The binder covers a surface of TusB, a sulfurtransferase complex subunit from Oceanospirillaceae, where an exposed strand edge runs beside a helix bearing both hydrophobic and acidic side chains.

Target: MTLHTINKTPAESGALKDCLSALSEGDALILIENAVYAAMPAYAELFTRLPGSVQGYLLDADAQARGLQDLNPDFRVIDYDGFVELSCRYQKVVSWF

Starting binder, a 63-residue minibinder: GPNPEVYVFNPDTGEVTSYEAQGKLYSRLAPDTPAFKKLSPKGQKIVLDFLKAYEEWKKENLQ

Structure prediction before any mutation:
């Protein structure tokens, strides 16, 4: 099981779309830095086909720094403690930087 | 497409086989930062253990 970390919007690169194509059951996805913008309603269609076993996360500190509100409710908002714990939960982490 | 960085964290041994991406992320949580001070004691230990392992990895791989 793999944790996928994304730090760019779809407007910046194809990394998120490539990541979504590589997901397996039981994987997780976390949005950090500029990628937190992908949790805005304009990008909701990208995530409609996620496998039901894949949990999406986003880093609260990065959303707060960008003034974001009313984000896609399918993403769990986590703090830095949650991020550290999440990073230790998976045997493999892939960063799509 | 982009070149994803791949690393493997072994929860039984604490071994990480690609440190660069995770090192960049955890630099925001270095011990002298406000964010580190707000971590729980468990979170602080995890970050300190990773940063120690990362320094050891750098010595073996970047000398």
């Amino acid at each position: 099981m793999t944790l996928h970390t994304i730090n760019k919007t779809p407007a910046e690169s194809g990394a998120l779309k490539d990541c979504l194509s590589a997901l397996s059951e039981g994987d997780a996805l976390i949005l950090i830095e500029n990628a937190v913008y992908a949790a805005m309603p304009a990008y909701a269609e990208l995530f409609t086909r996620l496998p039901g076993s894949v949990q999406g996360y986003l880093l609260d500190a990065d959303a707060q720094a960008r003034g974001l509100q009313d984000l896609n409710p399918d993403f769990r908002v986590i703090d830095y403690d949650g991020f550290v714990e999440l990073s230790c939960r998976y045997q493999k982490v892939v960063s799509w930087f | 497409g982009p070149n994803p960085e791949v690393y493997v964290f072994n929860p039984d041994t604490g071994e990480v086989t690609s440190y660069e991406a995770q090192g960049k992320l955890y630099s925001r949580l270095a011990p002298d930062t406000p964010a580190f001070k707000k971590l729980s004691p468990k979170g602080q230990k995890i970050v300190l253990d990773f940063l120690k392992a990362y320094e050891e990895w750098k010595k073996e791989n970047l000398q």

Every structure and binding verdict here is computed, and none is measured. Each variant is compared with the working design, the best so far, beginning with this starting binder. Substitutions always belong to the binder.

Is P2->E/F9->I bad news for predicted binding? Yes, it is. In the working design, P2 rests against target A15, while F9 lies on target C88 and forms a backbone hydrogen bond with Q91. The variant cannot be placed reliably. Isoleucine may cover C88 less well than a ring, but the new charge at position 2 could also be responsible.

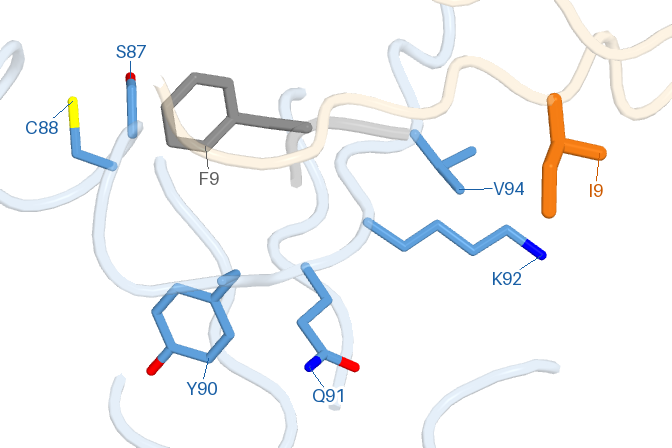
F9->I laid onto the earlier design's pose near target C88 and Q91, with the old side chain gray, the new one orange and target residues blue. Dashes in these pictures mark polar contacts in a single prediction; the text counts only contacts that most of the models share.

Does V8->S/V47->L bring about stronger predicted binding? No, it weakens. V8 grazes target Q91 and K92, and V47 sits against target V84. Serine gives up hydrophobic surface and leucine needs more room; either might explain why no dependable pose emerges.

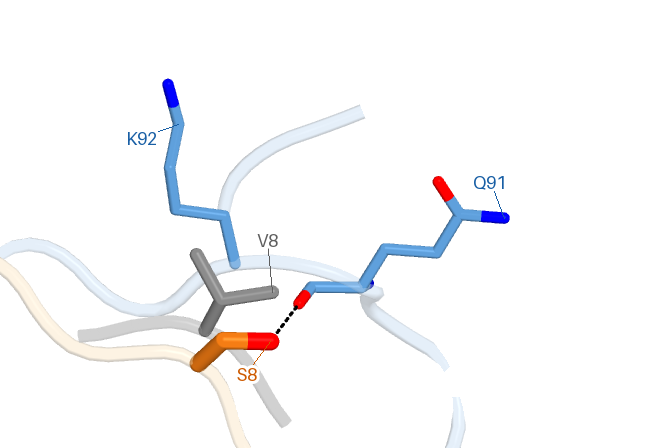
V8->S beside target Q91 and K92.

What is the verdict on V6->A: tighter, looser or the same? About the same, by prediction, and the working design stays. V6 leans on target K92. Trimming it to alanine leaves the pose uncertain, so the tie says little about whether that contact is dispensable.

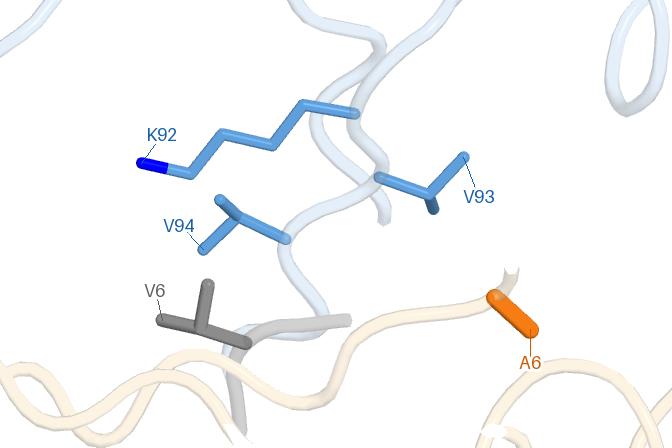
V6->A laid onto the earlier design's pose near target K92, V93 and V94.

Does Q22->H/Y26->I spell trouble for modelled binding? Yes, it does. Q22 hydrogen-bonds to target S87, and Y26 lightly brushes F83, V84 and S87. With no trustworthy pose, one can only infer that altering both polar groups near S87 leaves that hydroxyl poorly served.

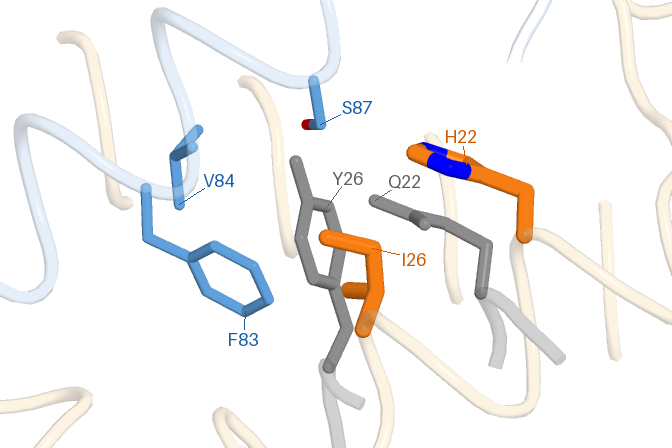
Q22->H/Y26->I near target F83, V84 and S87.

Is stronger binding expected from K24->E/L39->F? No, weaker, and the variant finds no convincing placement. K24 only skims target N7, whereas L39 nestles against target Y80 and D81. A rigid ring may crowd that spot, though the charge reversal cannot be ruled out.

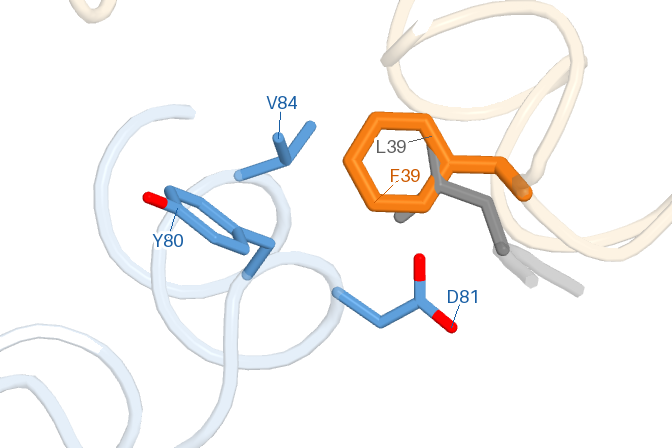
L39->F beside target Y80, D81 and V84.

Tighter, looser or unchanged with P2->R/L39->T? Looser, in the prediction. Arginine replaces the proline touching target A15, and threonine puts a short, polar group where leucine meets target Y80 and D81. Lost packing at either site is plausible, but the pose is too uncertain to tell.

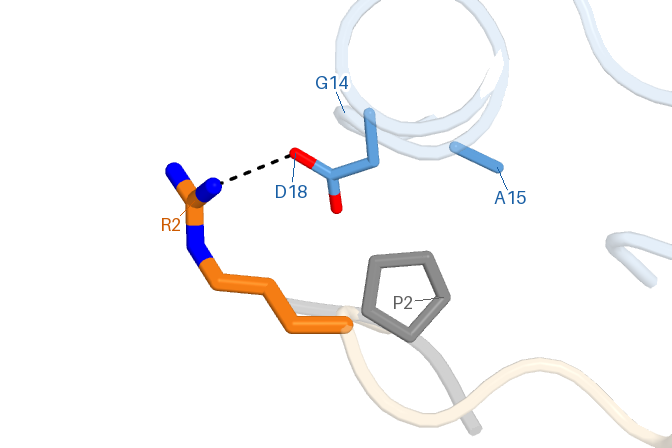
P2->R near target G14, A15 and D18.

Would L39->V/S40->R be bad news for computed binding? Yes, it would. S40 hydrogen-bonds to target D81 through both backbone and side chain. Arginine might seem a natural partner for aspartate, yet it probably cannot copy that short-range grip, and valine reaches less far toward Y80. No reliable complex emerges to separate the effects.

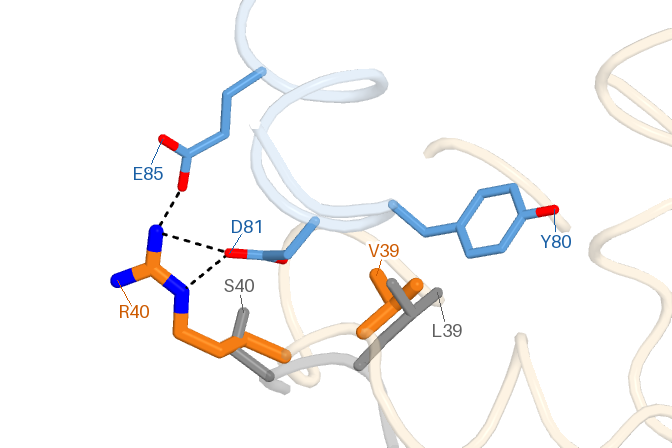
L39->V/S40->R near target Y80, D81 and E85.

Does Y7->H/Q22->M strengthen predicted binding? Yes, and this variant becomes the working design. Like the tyrosine, H7 pairs with the backbone of target V93 and lies against that residue, and it adds a further hydrogen bond to the same backbone. M22 gives up glutamine's bond to target S87, but binder Y26 takes over that role. Either substitution could account for the gain.

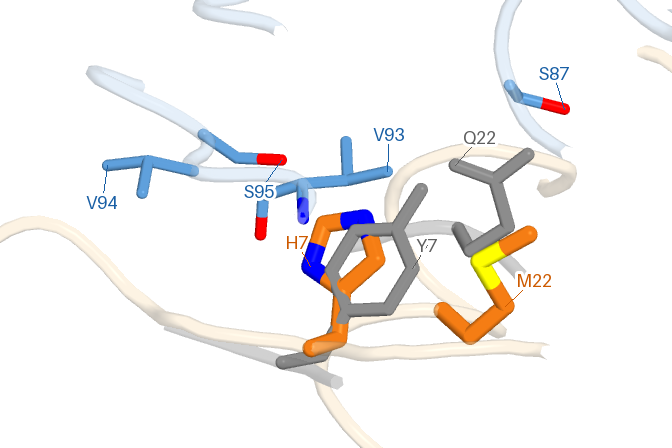
Y7->H/Q22->M near target S87, V93 and S95.

What is the call on V8->T/G43->R: tighter, looser or the same? Tighter, as modelled, and both are carried forward. T8 keeps contact with target Q91 but lets go of K92. Where glycine hardly reaches the target helix, R43 lies across D81, V84 and E85. Binder Y26 also settles onto target F83 and V84, while P2 loses touch with target D18. Fuller coverage of the helix is a likely explanation, though neither substitution is tested alone.

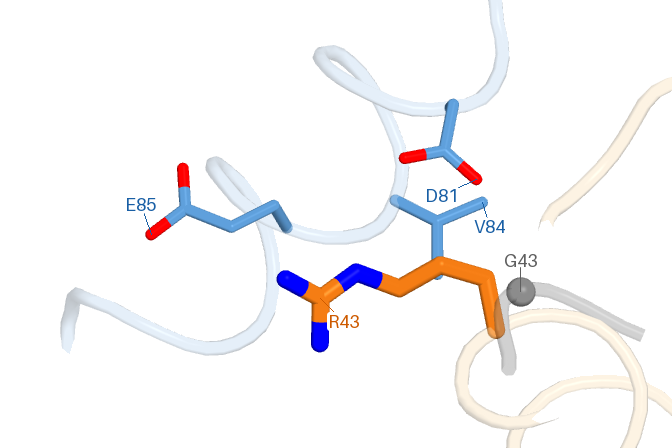
G43->R beside target D81, V84 and E85.

Is H7->F bad news for predicted binding? No, it is very good news, and F7 joins the working design. Phenylalanine keeps the backbone pairing and packing with target V93 while dropping histidine's extra hydrogen bond. This lone substitution earns the credit for a large gain. The contacts do not explain its size, but a wholly nonpolar ring may suit valine better than histidine or tyrosine does.

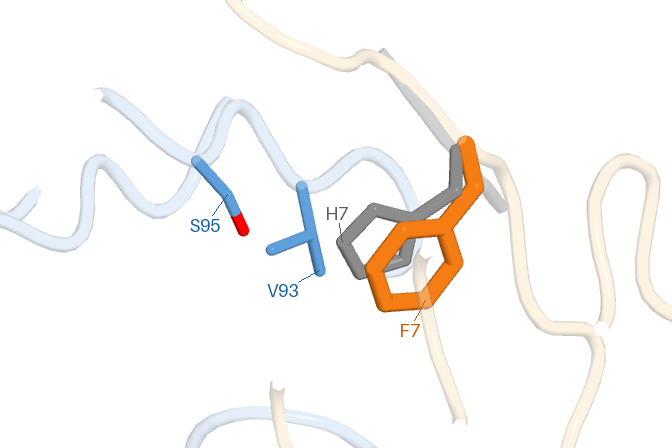
H7->F next to target V93 and S95.

Does E5->R/R43->Q give stronger computed binding? No, it is far weaker, with no credible pose. E5 pairs with target S95 through its backbone, which arginine could in principle do too, so that contact offers no explanation. Glutamine shortens the side chain covering target D81, V84 and E85, which may contribute.

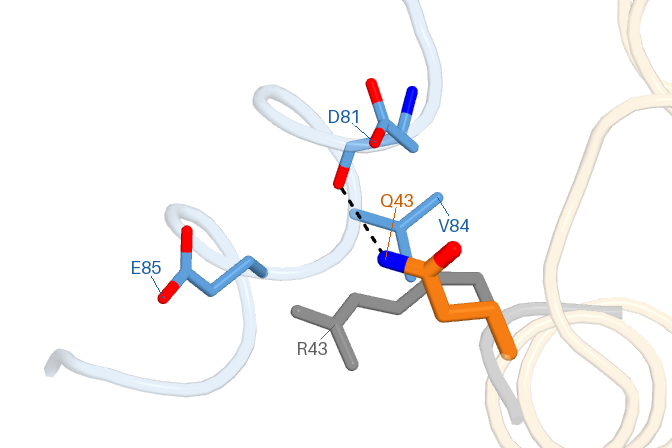
R43->Q beside target D81, V84 and E85.

Tighter, looser or level after P11->A/R28->E? Much looser, by prediction, and the placement becomes unreliable. P11 sits against target C88 and Q91. R28 forms salt bridges with target E33 and D62 and hydrogen-bonds to Y80. Glutamate could turn attraction into repulsion, but losing proline's packing and loop rigidity might matter as much.

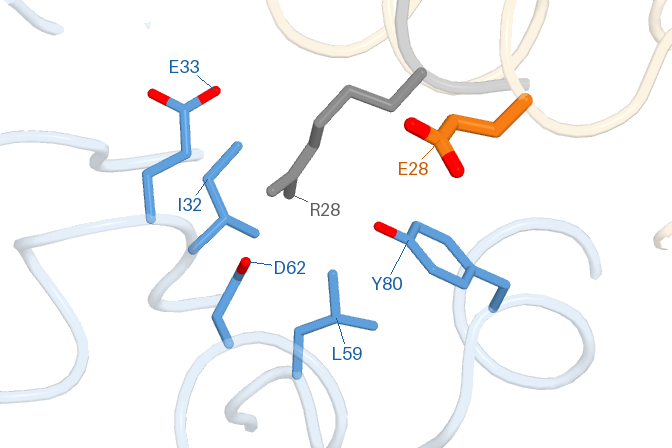
R28->E near target E33, D62 and Y80.

Does L39->I/R43->A spell trouble for modelled binding? Yes, serious trouble. I39 still meets target Y80 and D81 but loses leucine's contact with V84. A43 touches V84 but falls short of D81 and E85. Both thin the covering of the target helix, which probably explains the drop.

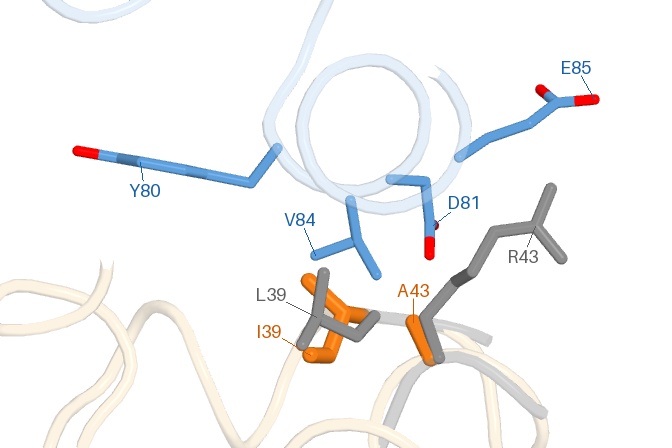
L39->I/R43->A near target Y80, D81, V84 and E85.

Is stronger binding expected from L25->I/L29->R? No, far weaker. L25 fits against target T5 and F83, and L29 against target Y80. Isoleucine branches closer to the backbone, and arginine brings charge to a hydrophobic contact. Either could spoil the fit, and no pose is firm enough to show which.

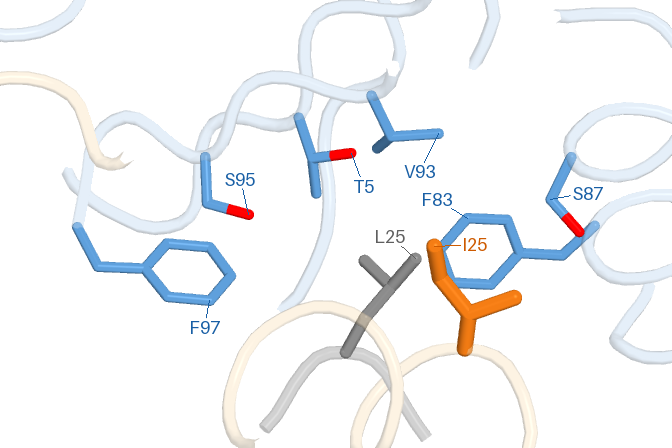
L25->I near target T5, F83 and F97.

What is the verdict on R28->D/R43->Y: tighter, looser or the same? Tighter, in the prediction, and both enter the working design. D28 keeps the hydrogen bond and packing with target Y80, but forfeits the salt bridges and sits near the like charge of D62. Y43 covers target D81, V84 and E85, as arginine does. Its ring may pack well enough to offset the repulsion, though that is untested. The salt bridges are evidently dispensable here, so their loss alone is unlikely to explain the P11->A/R28->E result.

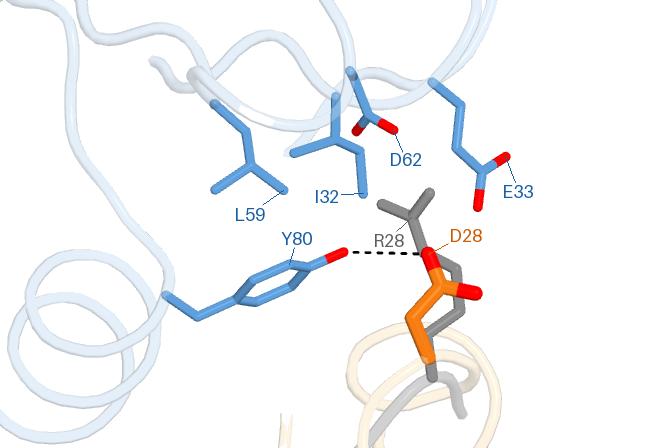
R28->D near target E33, D62 and Y80.

Would E5->R/M22->H be bad news for computed binding? Yes, very bad. E5 pairs with the backbone of target S95, and M22 just grazes target S87. The variant has no dependable pose, and these contacts do not explain why. Both incoming residues also appear in earlier losing pairs, so neither can be singled out.

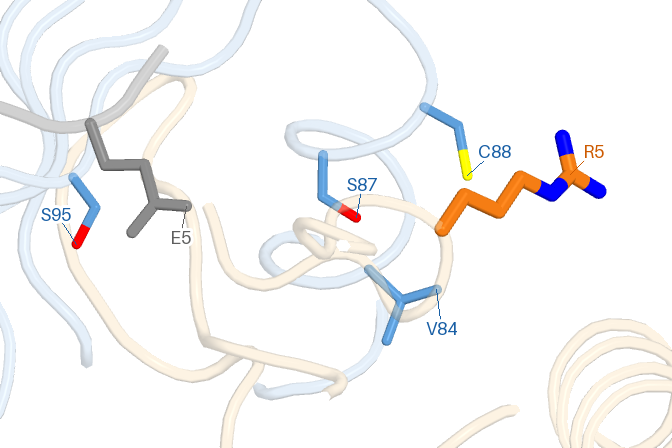
E5->R laid onto the earlier design's pose, with target V84, S87, C88 and S95 drawn.

Does E5->V/L39->N bring about stronger predicted binding? No, it weakens greatly, leaving the pose unresolved. Valine usually suits a strand and could keep the backbone bond to target S95. Asparagine puts a polar amide where leucine meets target Y80 and D81, a plausible cost, although losing the glutamate may matter too.

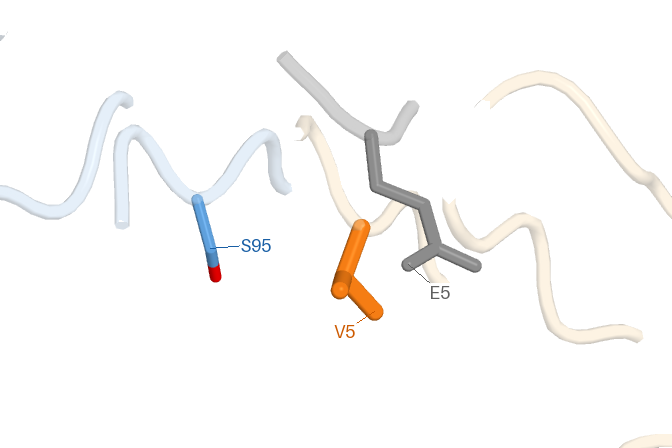
E5->V beside target S95.

The best design overall is the one reached with R28->D/R43->Y. Relative to the start it carries Y7->F/V8->T/Q22->M/R28->D/G43->Y, and it is predicted to bind far better, with a confidently modelled interface.

Final binder: GPNPEVFTFNPDTGEVTSYEAMGKLYSDLAPDTPAFKKLSPKYQKIVLDFLKAYEEWKKENLQ

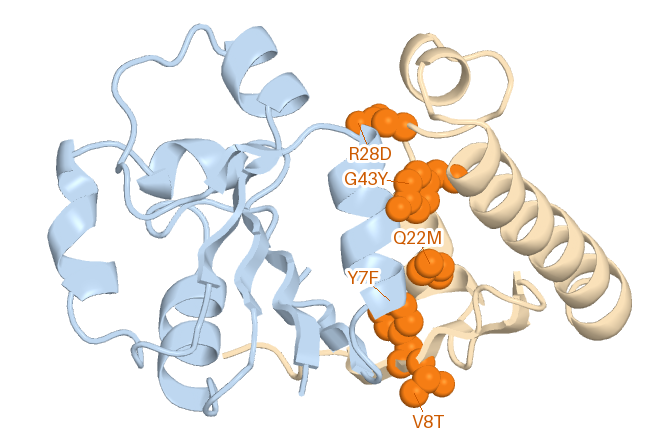
The whole final complex, with the target pale blue, the binder pale orange and side chains that differ from the start as orange spheres.

Against this target, the predictions favor a binder strand that pairs with the backbone of target V93 and S95, with phenylalanine at binder position 7 against V93 as the best-isolated gain. Around it, the favored design keeps F9 and P11 on target C88, L25 on T5 and F83, and L29 on Y80 and F83.

Along the target helix, the predictions favor broad coverage. Binder Y26 lies on F83 and V84 and hydrogen-bonds to S87, a large side chain at position 43 spans D81, V84 and E85, and I46 and V47 close around V84. Leucine at 39 meets Y80 and D81, with a small hydrogen-bonding serine at 40 holding D81. Position 28 keeps its hydrogen bond to Y80 but need not be positively charged.

The predictions discourage replacing E5 or L39, shrinking position 43, and disturbing the leucines at 25 and 29. Those warnings all come from paired substitutions, so each is less certain than the preference for F7.